# Side-chain choices for a minibinder against an Agrobacterium CdiI immunity protein

The surface this binder covers is mostly helical, with exposed aromatic and aliphatic side chains bordered by loops and a few charges. It belongs to a CdiI immunity protein domain-containing protein from Agrobacterium. The structures and binding effects described here are all computed, and would need experiments to confirm them.

Target sequence: MSNTTIIERIKTTWYDFSVGELALTAFIDNYHRDVDAPEGLPYPLIVEAREIAHELQALVWAIKEDCVVDTLPAFRSLTAWIAKVQALRN

Starting binder, a 90-residue minibinder: MSAEEIAREVKKILEELREAGIDRARVDAALAIVEYVEKAYKSGKMSVEEALEKIEKIIEFLLKIARNSKSFSERLEELLKAVREAKRRQ

Modelled complex:
């Protein structure tokens, strides 16, 4: 699977989550799968994506526990990561 | 209204919805997306047509989650009209 296809799938699922078409847990599962693909991204970007996914998973747990959490830093990290990955393909 | 003016107003509404606690995770994701779209549009990496389309979908989603608030709904409906008019001018 090409890096272009992986990147577009990540962007699509992220957008679908943000407009209510996809659950956050489903997005996280898809994100893990895509960034671990064998012909995937440079290793530092894979490590960064795993850290972001772990942060998002912790937020899902906190929300389930009715904890007051700030999800914005994690989502800003994700959009910054997407911009980095997009720049590699252009 | 320009795409930049529309995005600015959408961000203001998103920050207000965030403070109100309505669907906090999706509001935070939408805020991160609008920031990404703004940056990409201003740097020439995203067309105005693509930017307006993404902003339109976010406004449509926000109308669903804010439907019990007359003030948010009226502001969002005005912005939706503005984005649709801006799209027709493209």
């Amino acid at each position: 699977m090409s890096n272009t296809t992986i990147i577009e799938r990540i962007k699509t699922t992220w957008y679908d989550f943000s407009v209510g078409e996809l659950a956050l847990t489903a997005f996280i599962d898809n994100y893990h799968r895509d960034v671990d693909a064998p012909e995937g991204l440079p290793y530092p970007l894979i490590v960064e994506a795993r850290e972001i996914a772990h942060e998002l998973q912790a937020l899902v747990w906190a929300i389930k526990e009715d904890c007051v959490v700030d999800t914005l830093p994690a989502f800003r990290s994700l959009t910054a990561w997407i911009a980095k990955v997009q720049a590699l393909r252009n | 209204m320009s795409a930049e003016e529309i995005a600015r107003e959408v961000k203001k509404i998103l920050e207000e919805l965030r403070e109100a606690g309505i669907d906090r995770a999706r509001v935070d994701a939408a805020l991160a997306i609008v920031e990404y779209v703004e940056k990409a549009y201003k740097s020439g990496k995203m067309s105005v047509e693509e930017a307006l389309e993404k902003i339109e979908k976010i406004i449509e989603f926000l109308l669903k989650i804010a439907r019990n608030s007359k003030s948010f709904s009226e502001r969002l409906e005005e912005l939706l009209k503005a984005v649709r008019e801006a799209k027709r001018r493209q």

The binder's helix 2 lies across the target's Trp14, Phe17, Ser18, Leu72 and Phe75. Helix 1 reaches the target's Asp70, and helix 3 meets its Tyr15 and Val19. Each candidate makes one substitution in the reference, meaning the best design so far, and is compared with it. The starting binder is the first reference.

## Helix 3 and the middle of helix 2

The first candidate changes Lys57 to Ile in helix 3, where the lysine rests against the target's Tyr15. The predicted verdict is strongly detrimental. The variant cannot be placed on the target with confidence, so its contacts are unknown. Lysine can lay a flexible chain along an aromatic ring while keeping its charge in water, which the shorter, branched isoleucine may be unable to imitate.

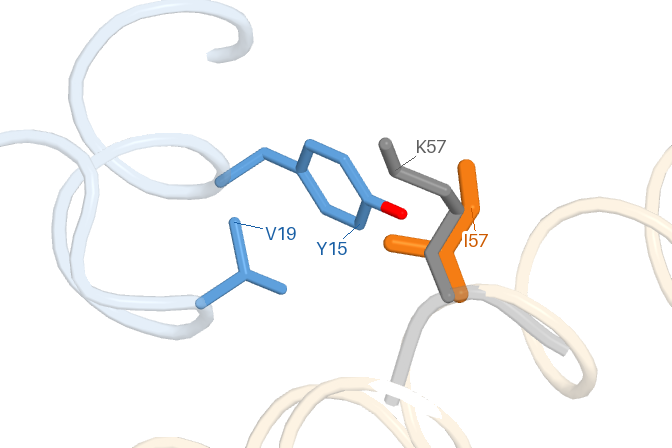
Lys57 to Ile, laid onto the earlier design's pose near target Tyr15 and Val19, with the old side chain gray, the new one orange and target residues blue. The close-ups each come from a single predicted structure, whose polar contacts are dashed; the text follows the consensus of the predictions, so the two can differ.

Next is Asp28 to Glu in helix 2. The aspartate hydrogen-bonds to the backbone of the target's Thr71 and Leu72 and to the Thr71 side chain, and touches Phe75, despite lying near the like-charged Asp70. In the model, this substitution lowers affinity sharply. No reliable binding arrangement emerges. Since the charge is unchanged, the likely problem is reach: an extra methylene could carry the carboxylate past its partners.

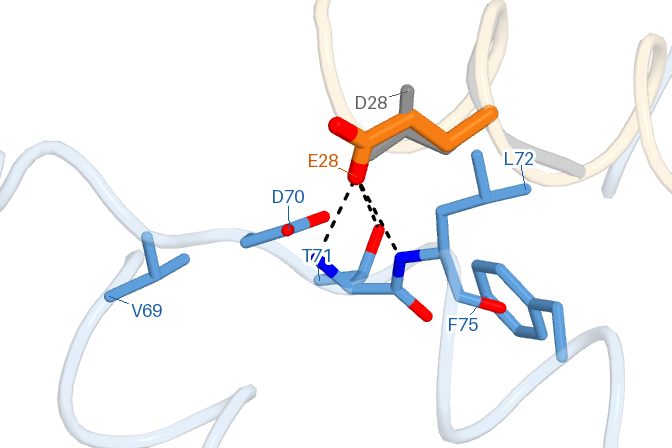
Asp28 to Glu, with target Val69, Asp70, Thr71, Leu72 and Phe75.

One turn along, the binder is changed from Ala32 to Leu, replacing a methyl that sits against the target's Phe75 and Arg76. The computed outcome is a steep decline in binding. The placement is again uncertain. Leucine suits a greasy neighbor chemically, but there is probably too little room for it where the helices come this close.

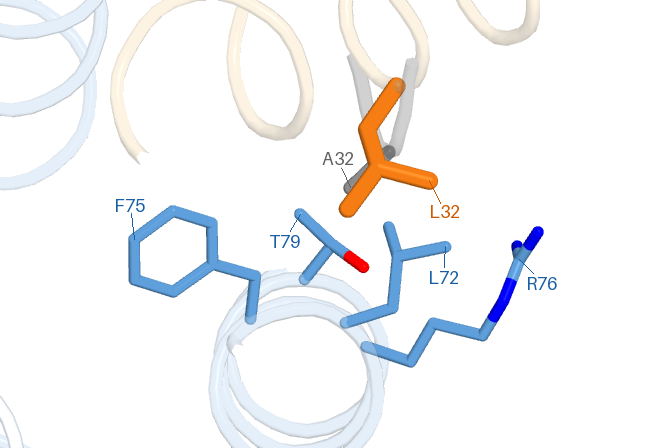
Ala32 to Leu, with target Leu72, Phe75, Arg76 and Thr79.

Ala32 to Glu replaces the same methyl, beside Phe75 and Arg76, with an acid. Predicted affinity is diminished versus the reference. The glutamate forms a salt bridge with the target's Arg76, hydrogen-bonds to Thr79 and adds contacts with Trp14 and Leu72, while the backbone of binder Ala29 gains a bond to Trp14. However, binder Tyr36 loses its hold on the target's Thr79, Ile82 and Ala83. The longer side chain seems to win local contacts by disturbing the fit further along the helix.

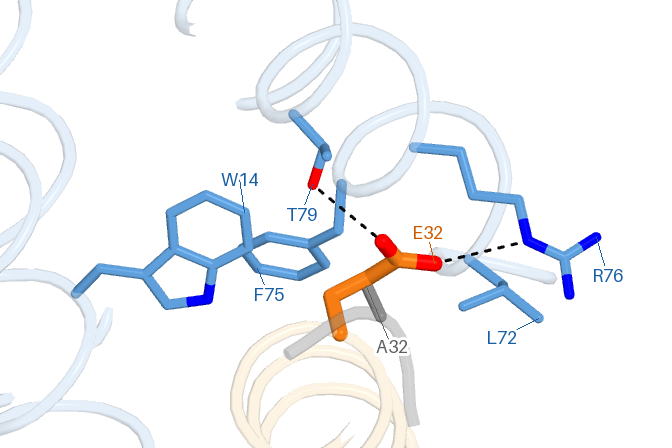
Ala32 to Glu, with target Trp14, Leu72, Phe75, Arg76 and Thr79.

## The patches around Phe75 and Val19

Early in helix 2, the binder's Ala25 only grazes the target's Phe17, Ile63, Thr71 and Phe75. Ala25 to Asp appears, by the prediction, to impair binding. The aspartate stays in faint contact with all but Phe17 and gains no hydrogen bond. A carboxylate in this largely nonpolar corner probably gives up water and gets little back.

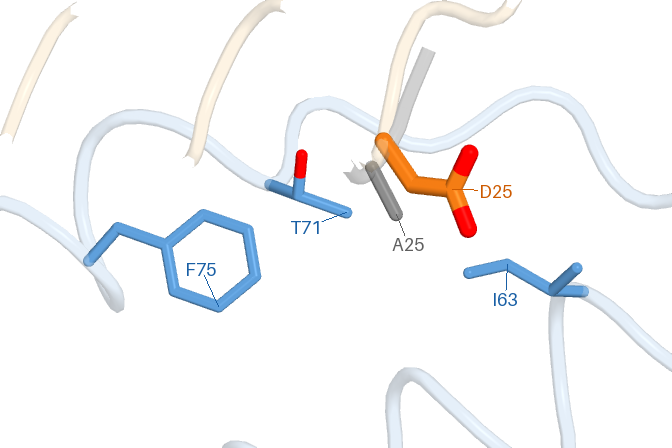
Ala25 to Asp, with target Ile63, Thr71 and Phe75.

In helix 3, the binder's Phe61 covers the target's Val19 and Gly20. Phe61 to Asp is predicted to leave binding about unchanged. The aspartate still meets Val19 but not Gly20, and binder Arg26 loses its contact with the target's Phe17 and its hydrogen bonds to the backbone of Phe17 and Leu22. Evidently the ring is dispensable, though the contacts do not explain why these losses cost so little.

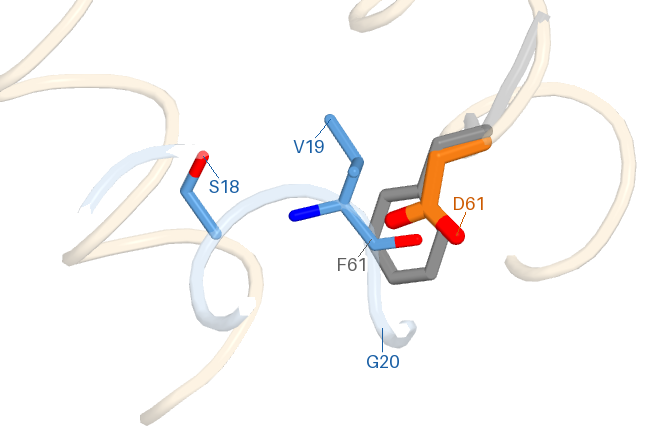
Phe61 to Asp, with target Ser18, Val19 and Gly20.

Asp28 to Phe puts a ring in place of the binder carboxylate that bonds to the target's Thr71 and Leu72. The computed verdict is severely detrimental, and no trustworthy complex is found. Phenylalanine removes the like-charge pairing with the target's Asp70, but it is bulky and cannot supply the hydrogen bonds. Together with the glutamate result, this suggests a site that needs a short acceptor.

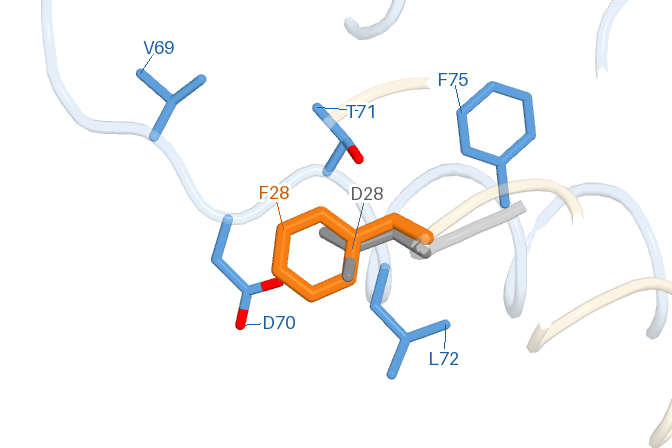
Asp28 to Phe, with target Val69, Asp70, Thr71, Leu72 and Phe75.

## The Asp70 and Val19 edges

The binder's Arg18, in helix 1, makes a salt bridge with the target's Asp70 and leans on Leu72. Changing Arg18 to Met lowers the predicted affinity. Methionine merely brushes Leu72, and the salt bridge is gone. A long, flexible chain without the charge is apparently not enough.

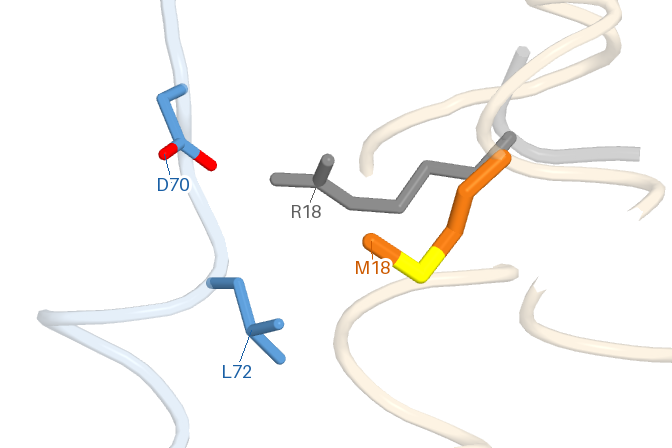
Arg18 to Met, with target Asp70 and Leu72.

Back in helix 3, the change is Phe61 to Ser, again removing the ring that covers the target's Val19 and Gly20. The modelled outcome for binding is an improvement. Serine keeps only the Val19 contact, and two hydrogen bonds to the target backbone disappear: binder Arg26 to Leu22, and binder Asp28 to Thr71. The contacts do not account for the gain. Perhaps a smaller residue eases the fit, with aspartate's charge cancelling that benefit in the earlier candidate. Ser61 is carried forward in the new reference.

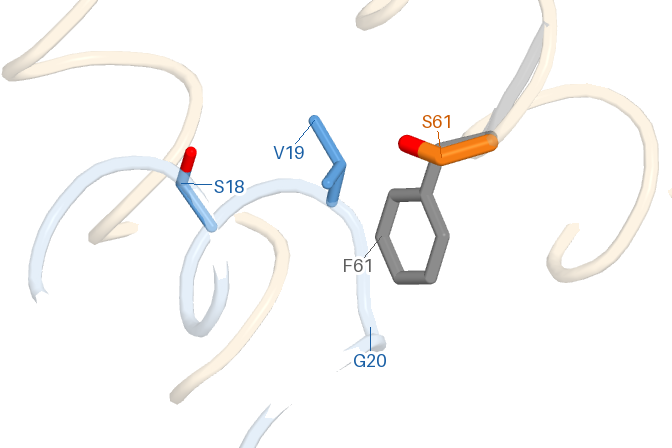
Phe61 to Ser, with target Ser18, Val19 and Gly20.

Arg18 to Tyr offers a phenol in place of the binder side chain that pairs with the target's Asp70 and touches Leu72. Computed affinity falls below that of the reference. The tyrosine makes only glancing contact with Asp70 and leaves Leu72. Its hydroxyl could in principle bond to a carboxylate, but the rigid, neutral ring seems a poor stand-in for a flexible cation.

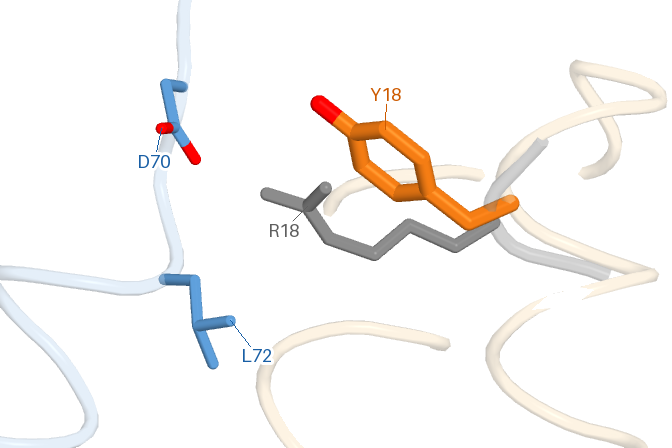
Arg18 to Tyr, with target Asp70 and Leu72.

Ile58 to Phe enlarges a helix 3 residue that hardly reaches the target's Val19. In the prediction, it appears to impair binding. The ring does settle against the target's Tyr15 and Val19, so the added contact does not explain the result. The bulk may strain the binder's own helix packing.

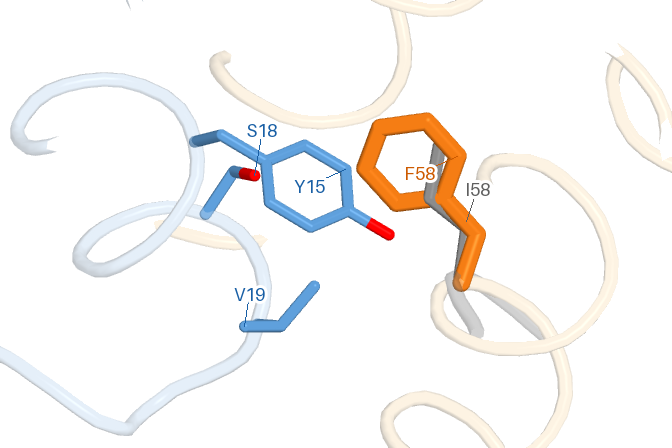
Ile58 to Phe, with target Tyr15, Ser18 and Val19.

## The center of the site and its rim

Ala32 to Gly removes the binder methyl that lies against the target's Phe75 and Arg76. This greatly weakens predicted binding. Both contacts vanish, and the glycine backbone hydrogen-bonds to the target's Thr79. Binder Asp28 regains its bond to the Thr71 backbone, Ala29 loses the target's Trp14, and Tyr36 trades Ala83 for a hydrogen bond and contact with Lys11. Glycine probably leaves a gap and loosens the helix. With larger and smaller residues both faring worse, alanine looks like the size that fits.

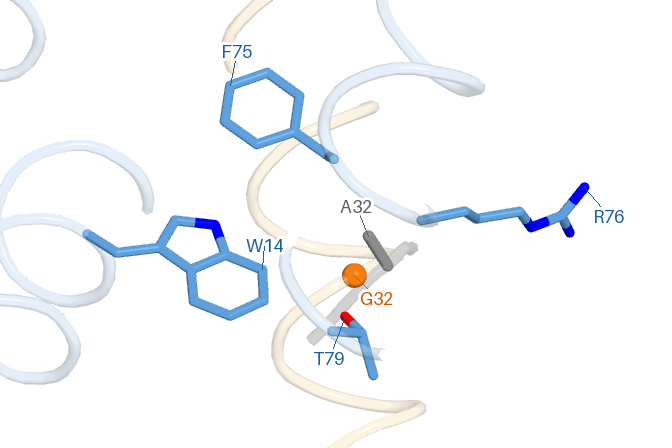
Ala32 to Gly, with target Trp14, Phe75, Arg76 and Thr79.

Arg18 to Lys swaps one cation for another where the binder meets the target's Asp70 and Leu72. The predicted verdict is inconsequential. Lysine keeps the salt bridge but gives up Leu72, which suggests that charge is the main contribution here. The reference retains arginine.

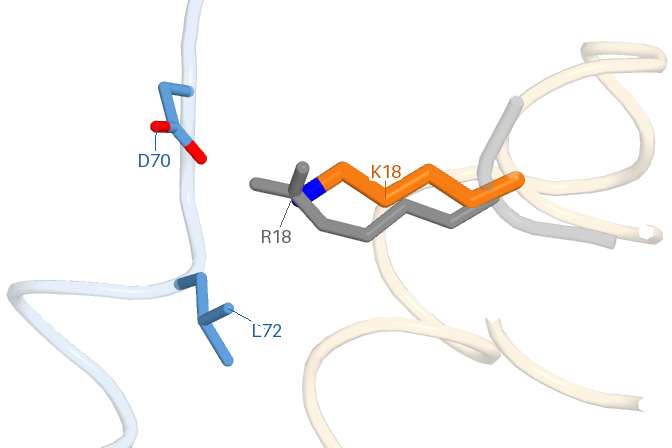
Arg18 to Lys, with target Asp70 and Leu72.

Arg18 to Ala cuts the same side chain, partner to Asp70 and Leu72, back to a methyl. The model has this lowering affinity. Alanine makes no consistent contact with the target. Every neutral replacement tried here loses ground while lysine holds level, as expected if the salt bridge is what matters.

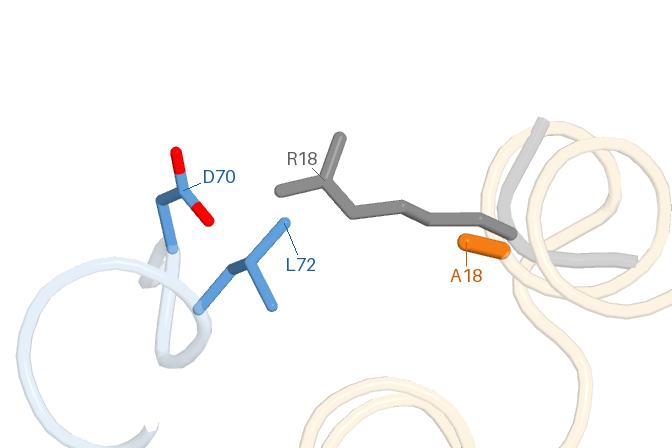
Arg18 to Ala, with target Asp70 and Leu72.

In a binder loop, Lys45 to Glu reverses the charge of a residue that just skims the target's terminal Asn90. The computed outcome is essentially no change in binding. Glutamate touches Asn90 just as lightly, so this position is probably too peripheral for its charge to count. Lys45 stays.

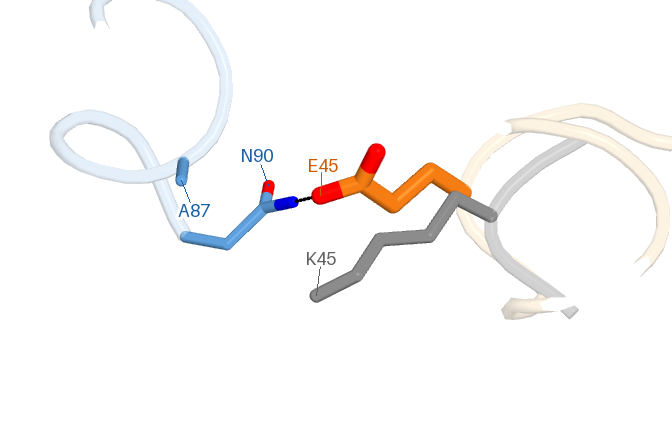
Lys45 to Glu, with target Ala87 and Asn90.

## Helix 2 along Phe75 and Ser18

Ala25 to Thr adds a little bulk where the reference lightly touches the target's Phe17, Thr71 and Phe75. Predicted affinity is improved over the reference. Threonine now sits firmly against Phe75. Unlike aspartate, it is neutral and offers a methyl group, so it plausibly fills the space without burying a charge. Thr25 joins Ser61 in the reference.

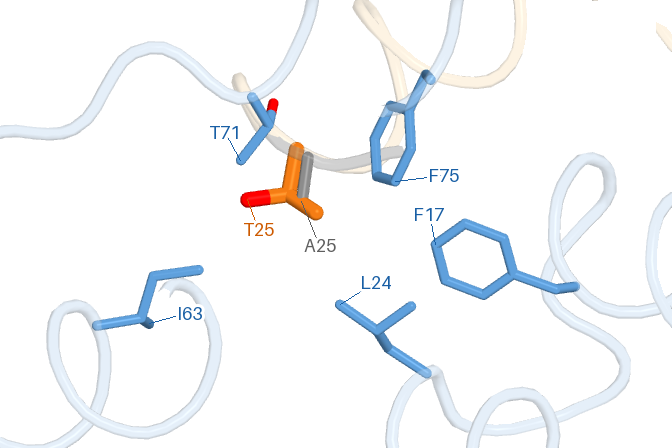
Ala25 to Thr, with target Phe17, Leu24, Ile63, Thr71 and Phe75.

Ala30 to Val enlarges a helix 2 residue that has no lasting contact with the target. By the calculation, it appears to impair binding. The valine meets the target's Ser18, as do binder Arg26 and Ile33 now. These extra contacts may amount to crowding a polar hydroxyl, and valine is also a poorer helix former than alanine.

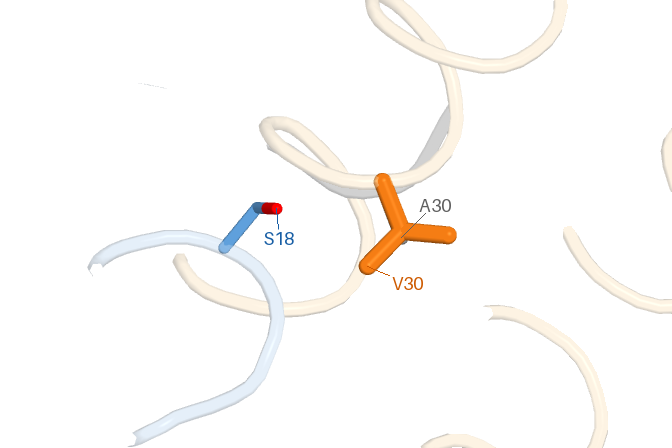
Ala30 to Val, with target Ser18.

In the reference, the binder's Ile33 lies against the target's Trp14. Ile33 to Thr is predicted to strengthen binding. The threonine hydrogen-bonds to the target's Trp14 and Ser18 and contacts Tyr15, which binder Tyr36 now reaches too. Threonine keeps isoleucine's branching but is smaller and carries a hydroxyl, so it likely satisfies polar groups that a hydrocarbon could only cover. Thr33 is carried forward.

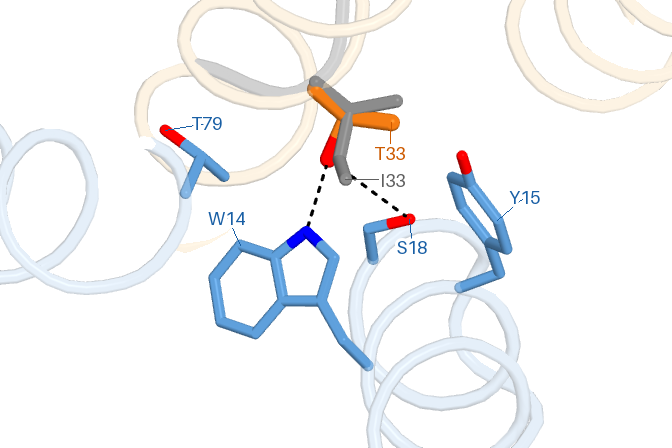
Ile33 to Thr, with target Trp14, Tyr15, Ser18 and Thr79.

## The whole interface

The best design overall combines Phe61 to Ser, Ala25 to Thr and Ile33 to Thr. It is predicted to bind far better than the starting binder, and its interface is modelled with confidence.

Final sequence: MSAEEIAREVKKILEELREAGIDRTRVDAALATVEYVEKAYKSGKMSVEEALEKIEKIIESLLKIARNSKSFSERLEELLKAVREAKRRQ

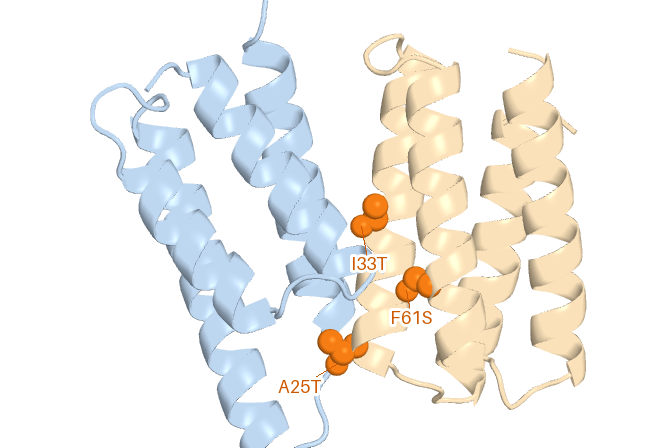
The final complex, with the target pale blue, the binder pale orange and the side chains that differ from the start as orange spheres.

The predictions favor a binder whose helix 2 lies close to the target and presents mostly small side chains. They call for aspartate at position 28, bonding to the target's Thr71 and Leu72, and alanine at 32, against Phe75 and Arg76. They prefer threonine at 25 for contact with Phe75, and at 33 for hydrogen bonds to Trp14 and Ser18. Around that center, they favor arginine or lysine at 18 opposite the target's Asp70, a small neutral serine at 61 beside Val19, and lysine over isoleucine at 57, although Lys57 is not among the final design's main contacts.

Other binder residues contribute in the model but were never varied. Arg26 bonds to the backbone of the target's Phe17, Ala29 nestles among its aromatic rings, Leu31 meets Leu72, and Glu35 pairs with Arg76. Tyr36 spans Tyr15, Thr79, Ile82 and Ala83, and Lys54 also meets Tyr15.

The predictions argue against extra bulk at binder positions 28, 30, 32 and 58, glycine at 32, an acid at 25 and a neutral residue at 18. They also warn against judging a substitution by its new contacts alone, since Glu32, Phe58 and Val30 all touch more of the target yet are expected to bind less well.